Q: The target is a Transglycosylase SLT domain-containing protein from Gammaproteobacteria.

Target sequence: MKKLLLTIALISTNASAFCFEEAGRVFDVNPKLLKAIAFTESSMNPSAFNDKNRNGTADYGLMQINSTWFERLEAKGISRDVVINDPCTNVFVGAWILAQNFETSGETWLSVGAYNAGYSNRTEKARQKYIGIVQTNLARLNE

Starting nanobody, numbered sequentially along the chain: DVQLQASGGGSVQAGGSLRLSCVASQNVESFIAVGWYRQVPGSQRERVALIVYDFPFYAGSVEGRFTISRDNAKNSIYLQMNNLKPEDSAVYYCRAIRSKEYWGQGTQVTVSS

The predicted pose of the binder on its target:
């Protein structure tokens, strides 16, 4: 009867409070990059919430998981409550989304920028701004 | 320590099916993730399918064709591979992850056109 939360908590104490190392290992993404994205998205606040998107969607947690993902995640058995309220699950979902971007367009800064702004030509300015902020945060983590 | 024994590879024609098995020396529920990777010579191992806690995740190239499952009573992880294509030809490795990661030996899958 080992619950997801207990296992996540044990692994969090080994890598970081929020499972960046574990999520990076599971989904084959750089854990420092995940941390840089979390700084960019939420200032590392596990309770971050944004309801100001023009399309009526909201973003939740460390990795700012957009509510448009919830239907697909629930089809996998991952409830919206867990994504919103469990920081470790939030990070695992963010890592999975980034890994899908890497599958689509390689391990490139385009794939990182698409995490926030997608791949549209219309969002290129937002994507480049986002990439720059992530790069700055990643450089600070490497210091 | 943890041992993983992969089996079930073989040769099939395109459109065929294979079922891979991986038996673990410890309870498979004890891992945060278990699953399958594949490698073509000269390339990095690529993720094929994982169960992360209880939730399945698939590479886009295999979703809808491959099904991962776990049998806790047999300490086993399975990959049912349907509608196989020549690009699915690779050495398949099972992987289990908790504080450390563990790999099985590979099993060759060869899909001829």

All structures and binding outcomes here are computed rather than measured.

For the first step, tell me what the binder mutations F55→L and F57→S do to affinity.

A: They lower predicted affinity sharply, so the starting design remains the parent sequence. F55 packs against target G77 and I78, and F57 against target F27, K76, I78 and W96. The variant has no reliable pose, plausibly because smaller side chains cannot cover this largely hydrophobic patch.

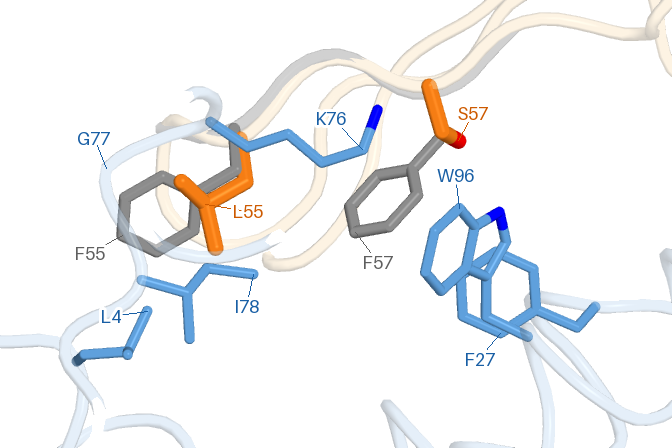
F55→L and F57→S overlaid on the parent's pose near target F27, I78 and W96, with old side chains gray, new ones orange and target residues blue. These views use one predicted model apiece and draw its polar contacts as dashes; the text follows the consensus of the predictions, so the two can differ.

Q: How would you characterise the impact of Y53→F on the bound state?

A: The modelled bound state is greatly destabilised. Y53, in CDR2, rests against target F92, and removing just its hydroxyl leaves the placement uncertain. That packing contact doesn't explain why.

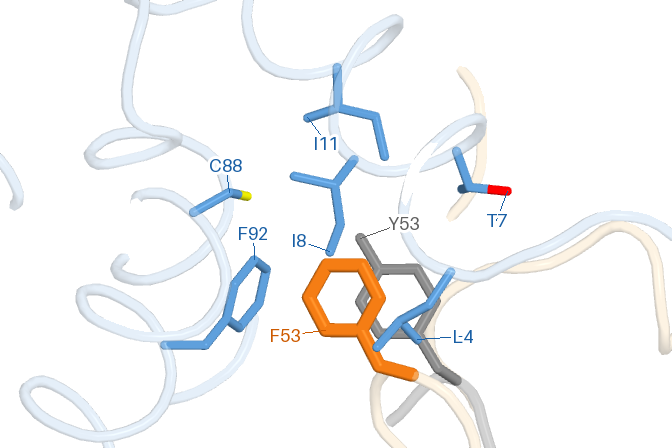
Y53→F overlaid on the parent's pose near target C88 and F92.

Q: Is the variant with L50→E and P56→L worth synthesizing for tighter binding?

A: No, it is predicted to bind far worse. In the parent, L50 touches target V26 and the P56 backbone hydrogen-bonds to target K76. No dependable pose emerges, perhaps because a charge meets a nonpolar surface or the loop loses proline's rigidity.

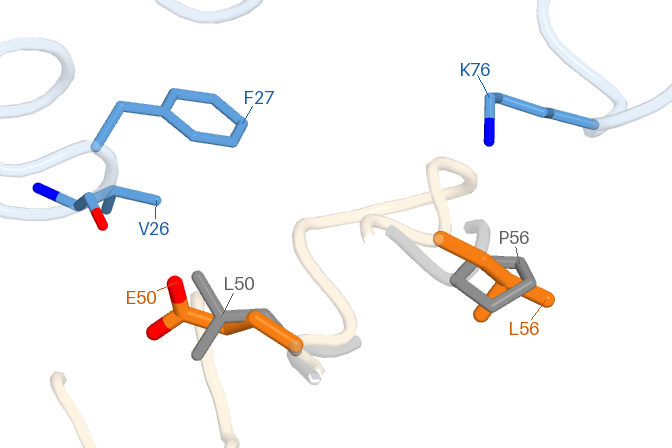
L50→E and P56→L overlaid on the parent's pose near target V26, F27 and K76.

Q: What does A59→Y do to affinity?

A: It lowers predicted affinity. A59 only grazes target E103, and with tyrosine the binder cannot be placed with confidence. A large ring may not fit there.

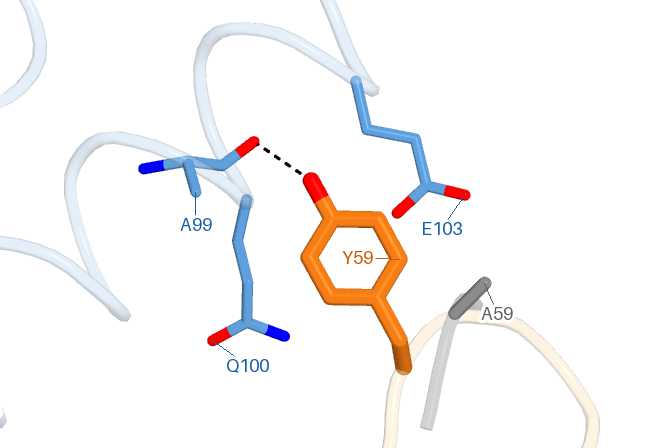
A59→Y near target A99, Q100 and E103.

Q: How do A59→R and R95→D affect the bound state?

A: They are predicted to destabilise it, and the pose is uncertain. R95, in CDR3, hydrogen-bonds to the target's R25 backbone and forms a salt bridge with target D28. Aspartate would probably repel D28, though the bulk added at 59 could also contribute.

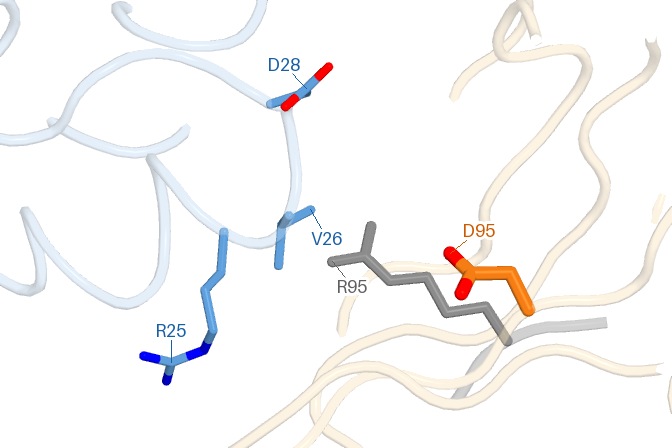
R95→D near target R25, V26 and D28.

Q: Is E101→K worth making?

A: Yes, it is predicted to bind far better and becomes the parent sequence. E101 hardly reaches target R25, whereas lysine packs against it and forms a salt bridge with target D28. Matching that acidic residue seems to outweigh the losses: binder R95 gives up its bonds to R25 and D28, and binder Y37 its hydrogen bond to the target's V26 backbone.

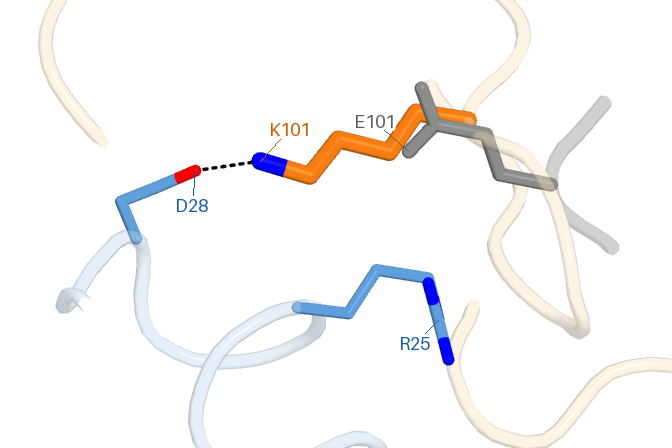
E101→K beside target R25 and D28.

Q: Tell me what F55→W and K100→R do to affinity.

A: They raise predicted affinity, and both carry forward. Tryptophan keeps the contact with target I78 and trades G77 for T89. K100 has no steady partner, and arginine only brushes target R25. A salt bridge from binder R47 to target E103 disappears. The broader ring may cover the surface better, but neither mutation is tested alone.

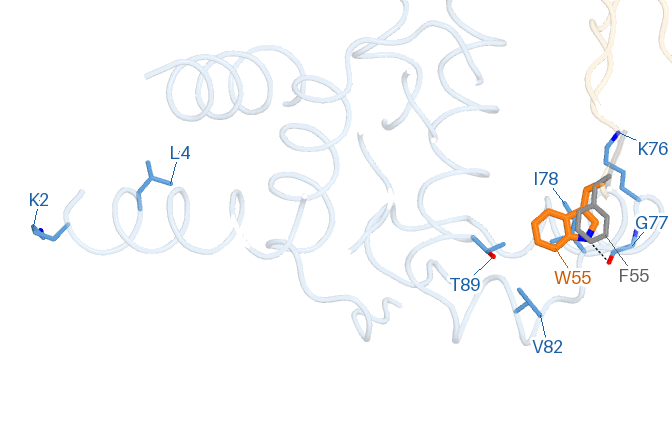
F55→W near target G77, I78 and T89.

Q: What is the impact of W55→Q and I97→T on the bound state?

A: It is destabilised in the prediction. Glutamine touches target G77 instead of I78 and T89. Threonine keeps isoleucine's contacts with target R25 and V26, and binder R95 gains a hydrogen bond to the V26 backbone. Lost aromatic packing is a plausible cause, though a polar side chain at 97 may cost something too.

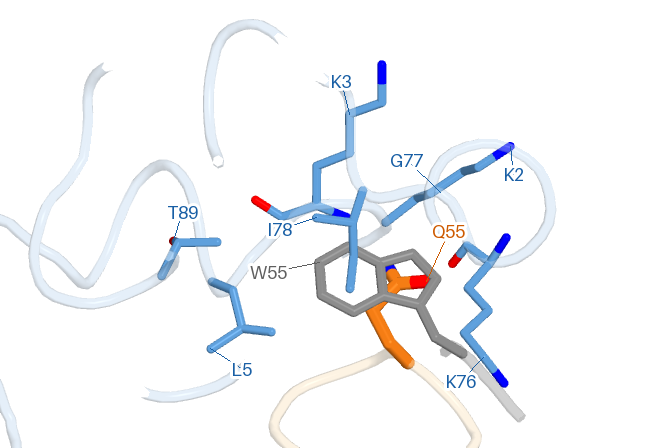
W55→Q near target G77, I78 and T89.

Q: Should I synthesize the variant with Y53→H and S99→G?

A: No, it is expected to bind worse. Histidine makes only glancing contact with target F92, where tyrosine packs against it. Glycine loses the backbone hydrogen bond from S99 to target R25, perhaps by loosening CDR3. Either loss could matter.

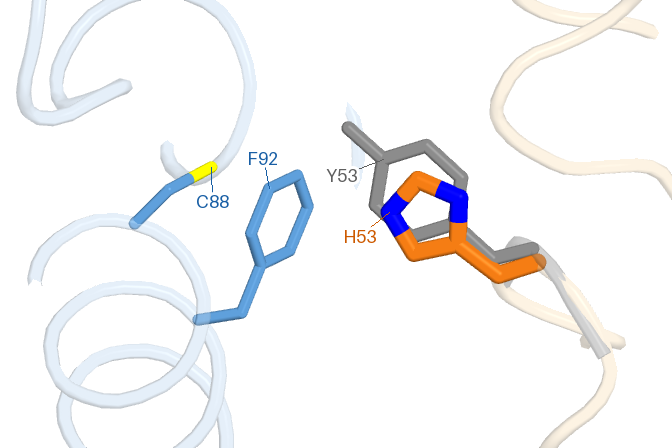
Y53→H near target C88 and F92.

Q: What does Y58→D do to affinity?

A: It lowers predicted affinity. Y58 has no steady target contact, and aspartate just skims target K76 and W96. Elsewhere, binder R47 regains target E103 but loses its bonds to target D28 and the F27 backbone, while binder Y37 stops packing against D28. Y58 may therefore support the interface indirectly.

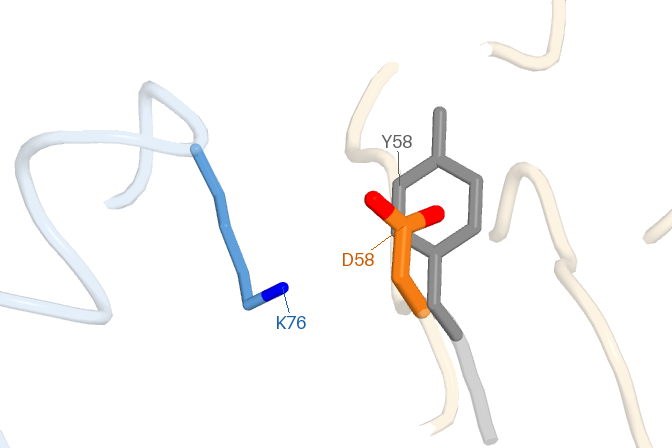
Y58→D near target K76.

Q: How does the bound state respond to Y53→P and S99→M?

A: It is strongly destabilised in the model. No convincing pose remains in which to judge the former contacts, Y53 with target F92 and S99 with target R25. Proline removes the aromatic ring and may distort CDR2, but methionine's share is unknown.

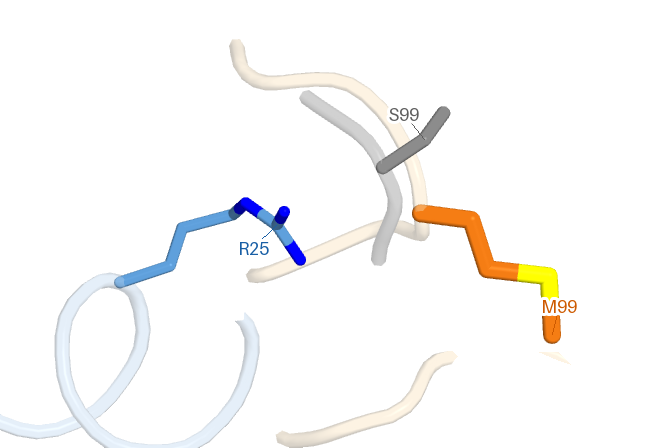
S99→M overlaid on the parent's pose near target R25.

Q: Is Y53→I worth synthesizing?

A: No, predicted binding is much worse. Tyrosine's packing against target F92 gives way to an unresolved pose. Hydrophobic character alone appears insufficient here.

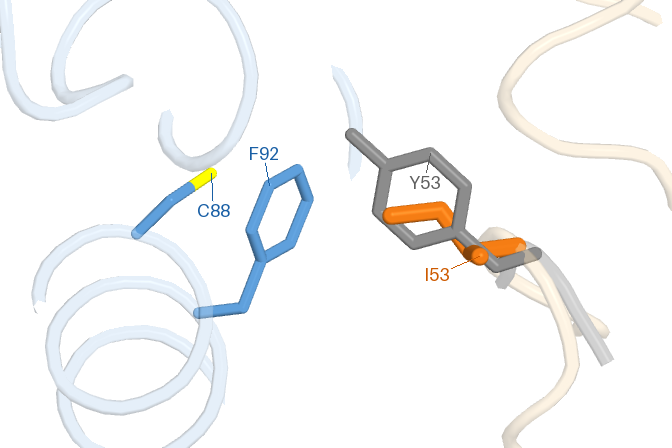
Y53→I overlaid on the parent's pose near target C88 and F92.

Q: Tell me what L50→D and P56→Q do to affinity.

A: They reduce predicted affinity. Aspartate loses leucine's packing against target V26 and F27, while glutamine swaps proline's packing against target K76 for a hydrogen bond between backbones. Binder W55 picks up target F92, but binder Y37 loses target D28, and binder R47 its hydrogen bond to the F27 backbone. As with glutamate earlier, an acid at 50 may suit this nonpolar spot poorly, though 56 changes both times.

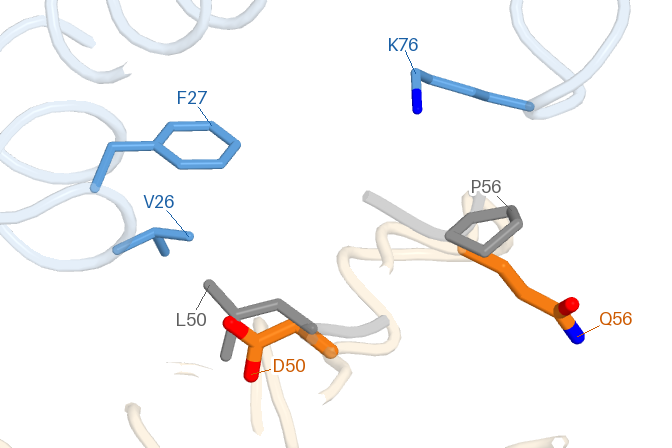
L50→D and P56→Q near target V26, F27 and K76.

Q: How would you characterise the effect of F57→Y on the bound state?

A: The predicted complex is much less stable. The ring still meets target F27 and W96 but loses I78. Binder Y37 also stops packing against target D28, and binder L50 against target V26. The hydroxyl may be hard to accommodate in this hydrophobic site, shifting the binder.

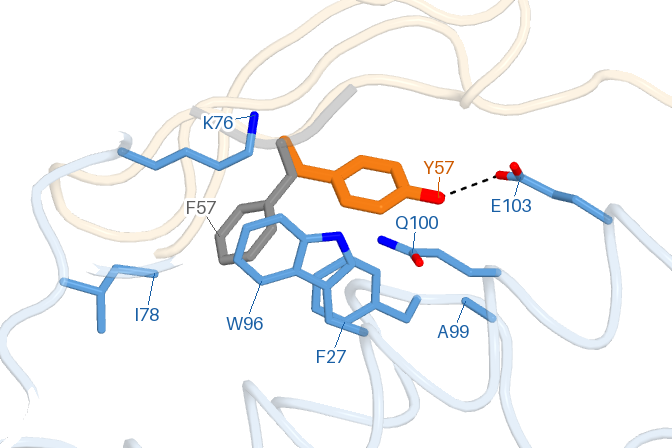
F57→Y among target F27, K76, I78 and W96.

Q: Is I97→V worth making for tighter binding?

A: Yes, it is predicted to bind better and becomes the parent sequence. Valine packs against target R25 and V26 as isoleucine does. Binder R95 gains a hydrogen bond to the V26 backbone, while binder L50 loses contact with V26. The shorter side chain may let CDR3 settle better. That bond also appears in the unfavorable variant containing threonine, so it is no guarantee of improvement.

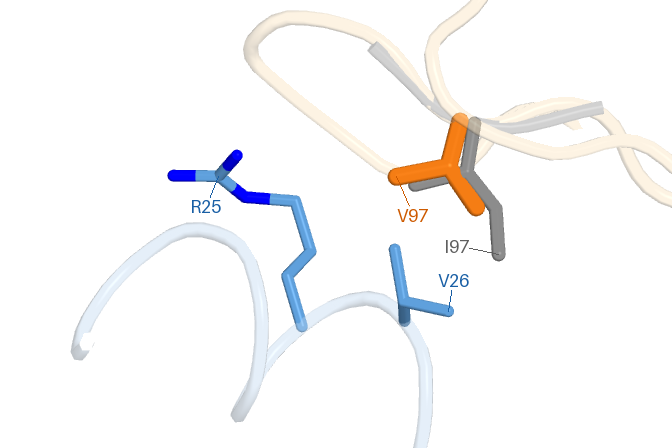
I97→V beside target R25 and V26.

Q: What does Y53→M do to affinity?

A: It lowers predicted affinity. Methionine still lies against target F92, but binder I32 loses its own contact with that ring. A flexible chain may organise this patch less well than tyrosine.

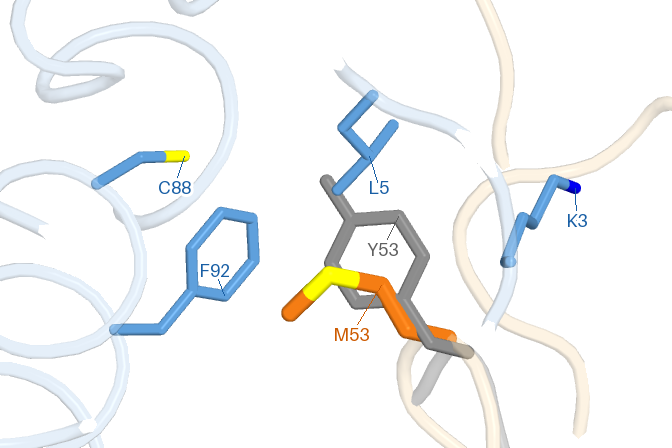
Y53→M near target C88 and F92.

Q: What is the impact of F57→W and S99→E on the bound state?

A: The computed bound state is destabilised. Tryptophan keeps target F27, K76 and W96 and adds I78, while glutamate retains the backbone hydrogen bond to target R25. Binder P56, however, stops packing against K76. The larger ring may crowd its neighbour, or the new charge may be unwelcome; the contacts don't settle which.

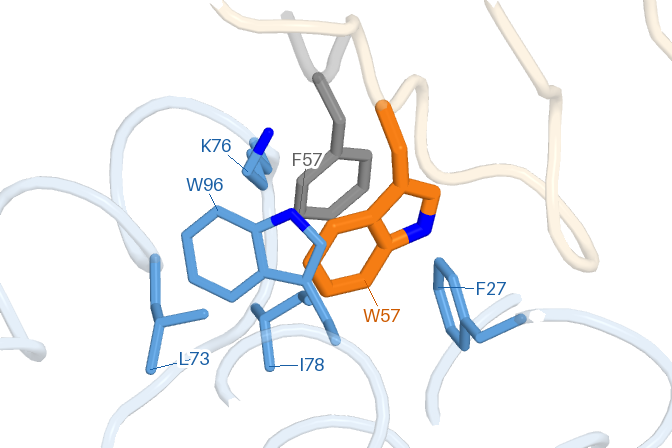
F57→W among target F27, K76, I78 and W96.

Q: Is S99→H worth synthesizing?

A: Probably not; predicted binding looks about the same, so serine stays. Both residues hydrogen-bond to target R25 through the backbone, which may explain why this swap matters little.

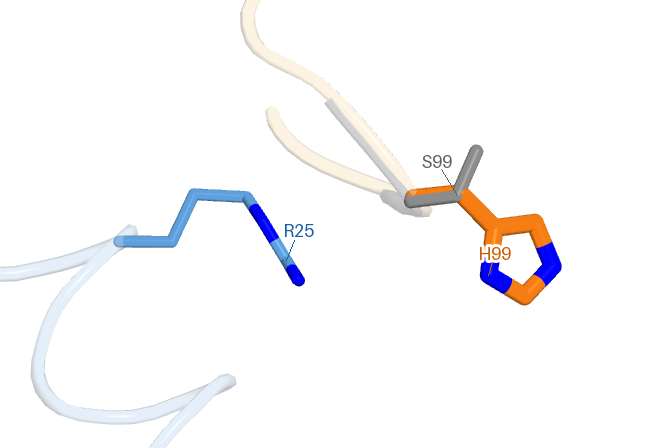
S99→H beside target R25.

Q: Which design comes out best overall?

A: The one carrying F55→W, I97→V, K100→R and E101→K. It is predicted to bind far better than the start, with a confidently modelled interface.

Final sequence: DVQLQASGGGSVQAGGSLRLSCVASQNVESFIAVGWYRQVPGSQRERVALIVYDWPFYAGSVEGRFTISRDNAKNSIYLQMNNLKPEDSAVYYCRAVRSRKYWGQGTQVTVSS

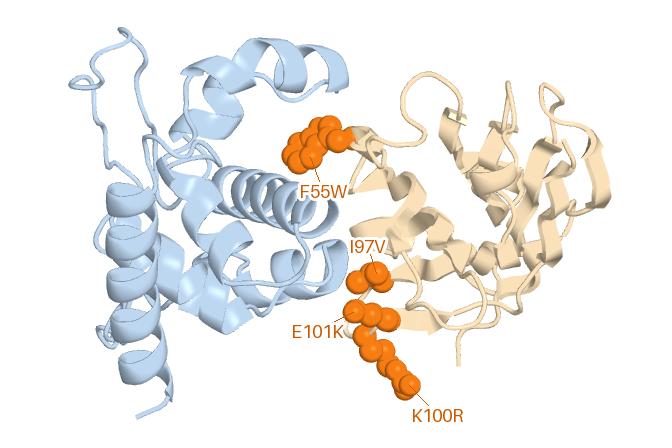
The final complex, with the target pale blue, the binder pale orange and side chains that differ from the start as orange spheres.

Q: What does this target want from a binder?

A: The predictions favor positive charge around target D28, supplied by binder R47, R95 and K101, with Y37 adding a hydrogen bond. Lysine at 101 gives the largest gain. Beside target R25 and V26, they favor a compact hydrophobic valine at 97, with backbone hydrogen bonds to R25 from 98 and 99. Serine and histidine serve about equally at 99.

They also favor nonpolar cover for target V26, F27 and F92, from binder I32, A33, L50 and V52, along with particular aromatics in CDR2. Tyrosine at 53 meets target F92 and outperforms every replacement tried. Phenylalanine at 57 meets target F27, K76 and W96, where even an added hydroxyl is costly. Tryptophan at 55 covers target I78 and T89, beside P56 against target K76, though its benefit is seen only together with R100.

They argue against shrinking those aromatics, adding bulk at 59, or placing acids at 50, 58, 95 or 101. The evidence for 50, 55 and 95 comes only from paired mutations and is less certain.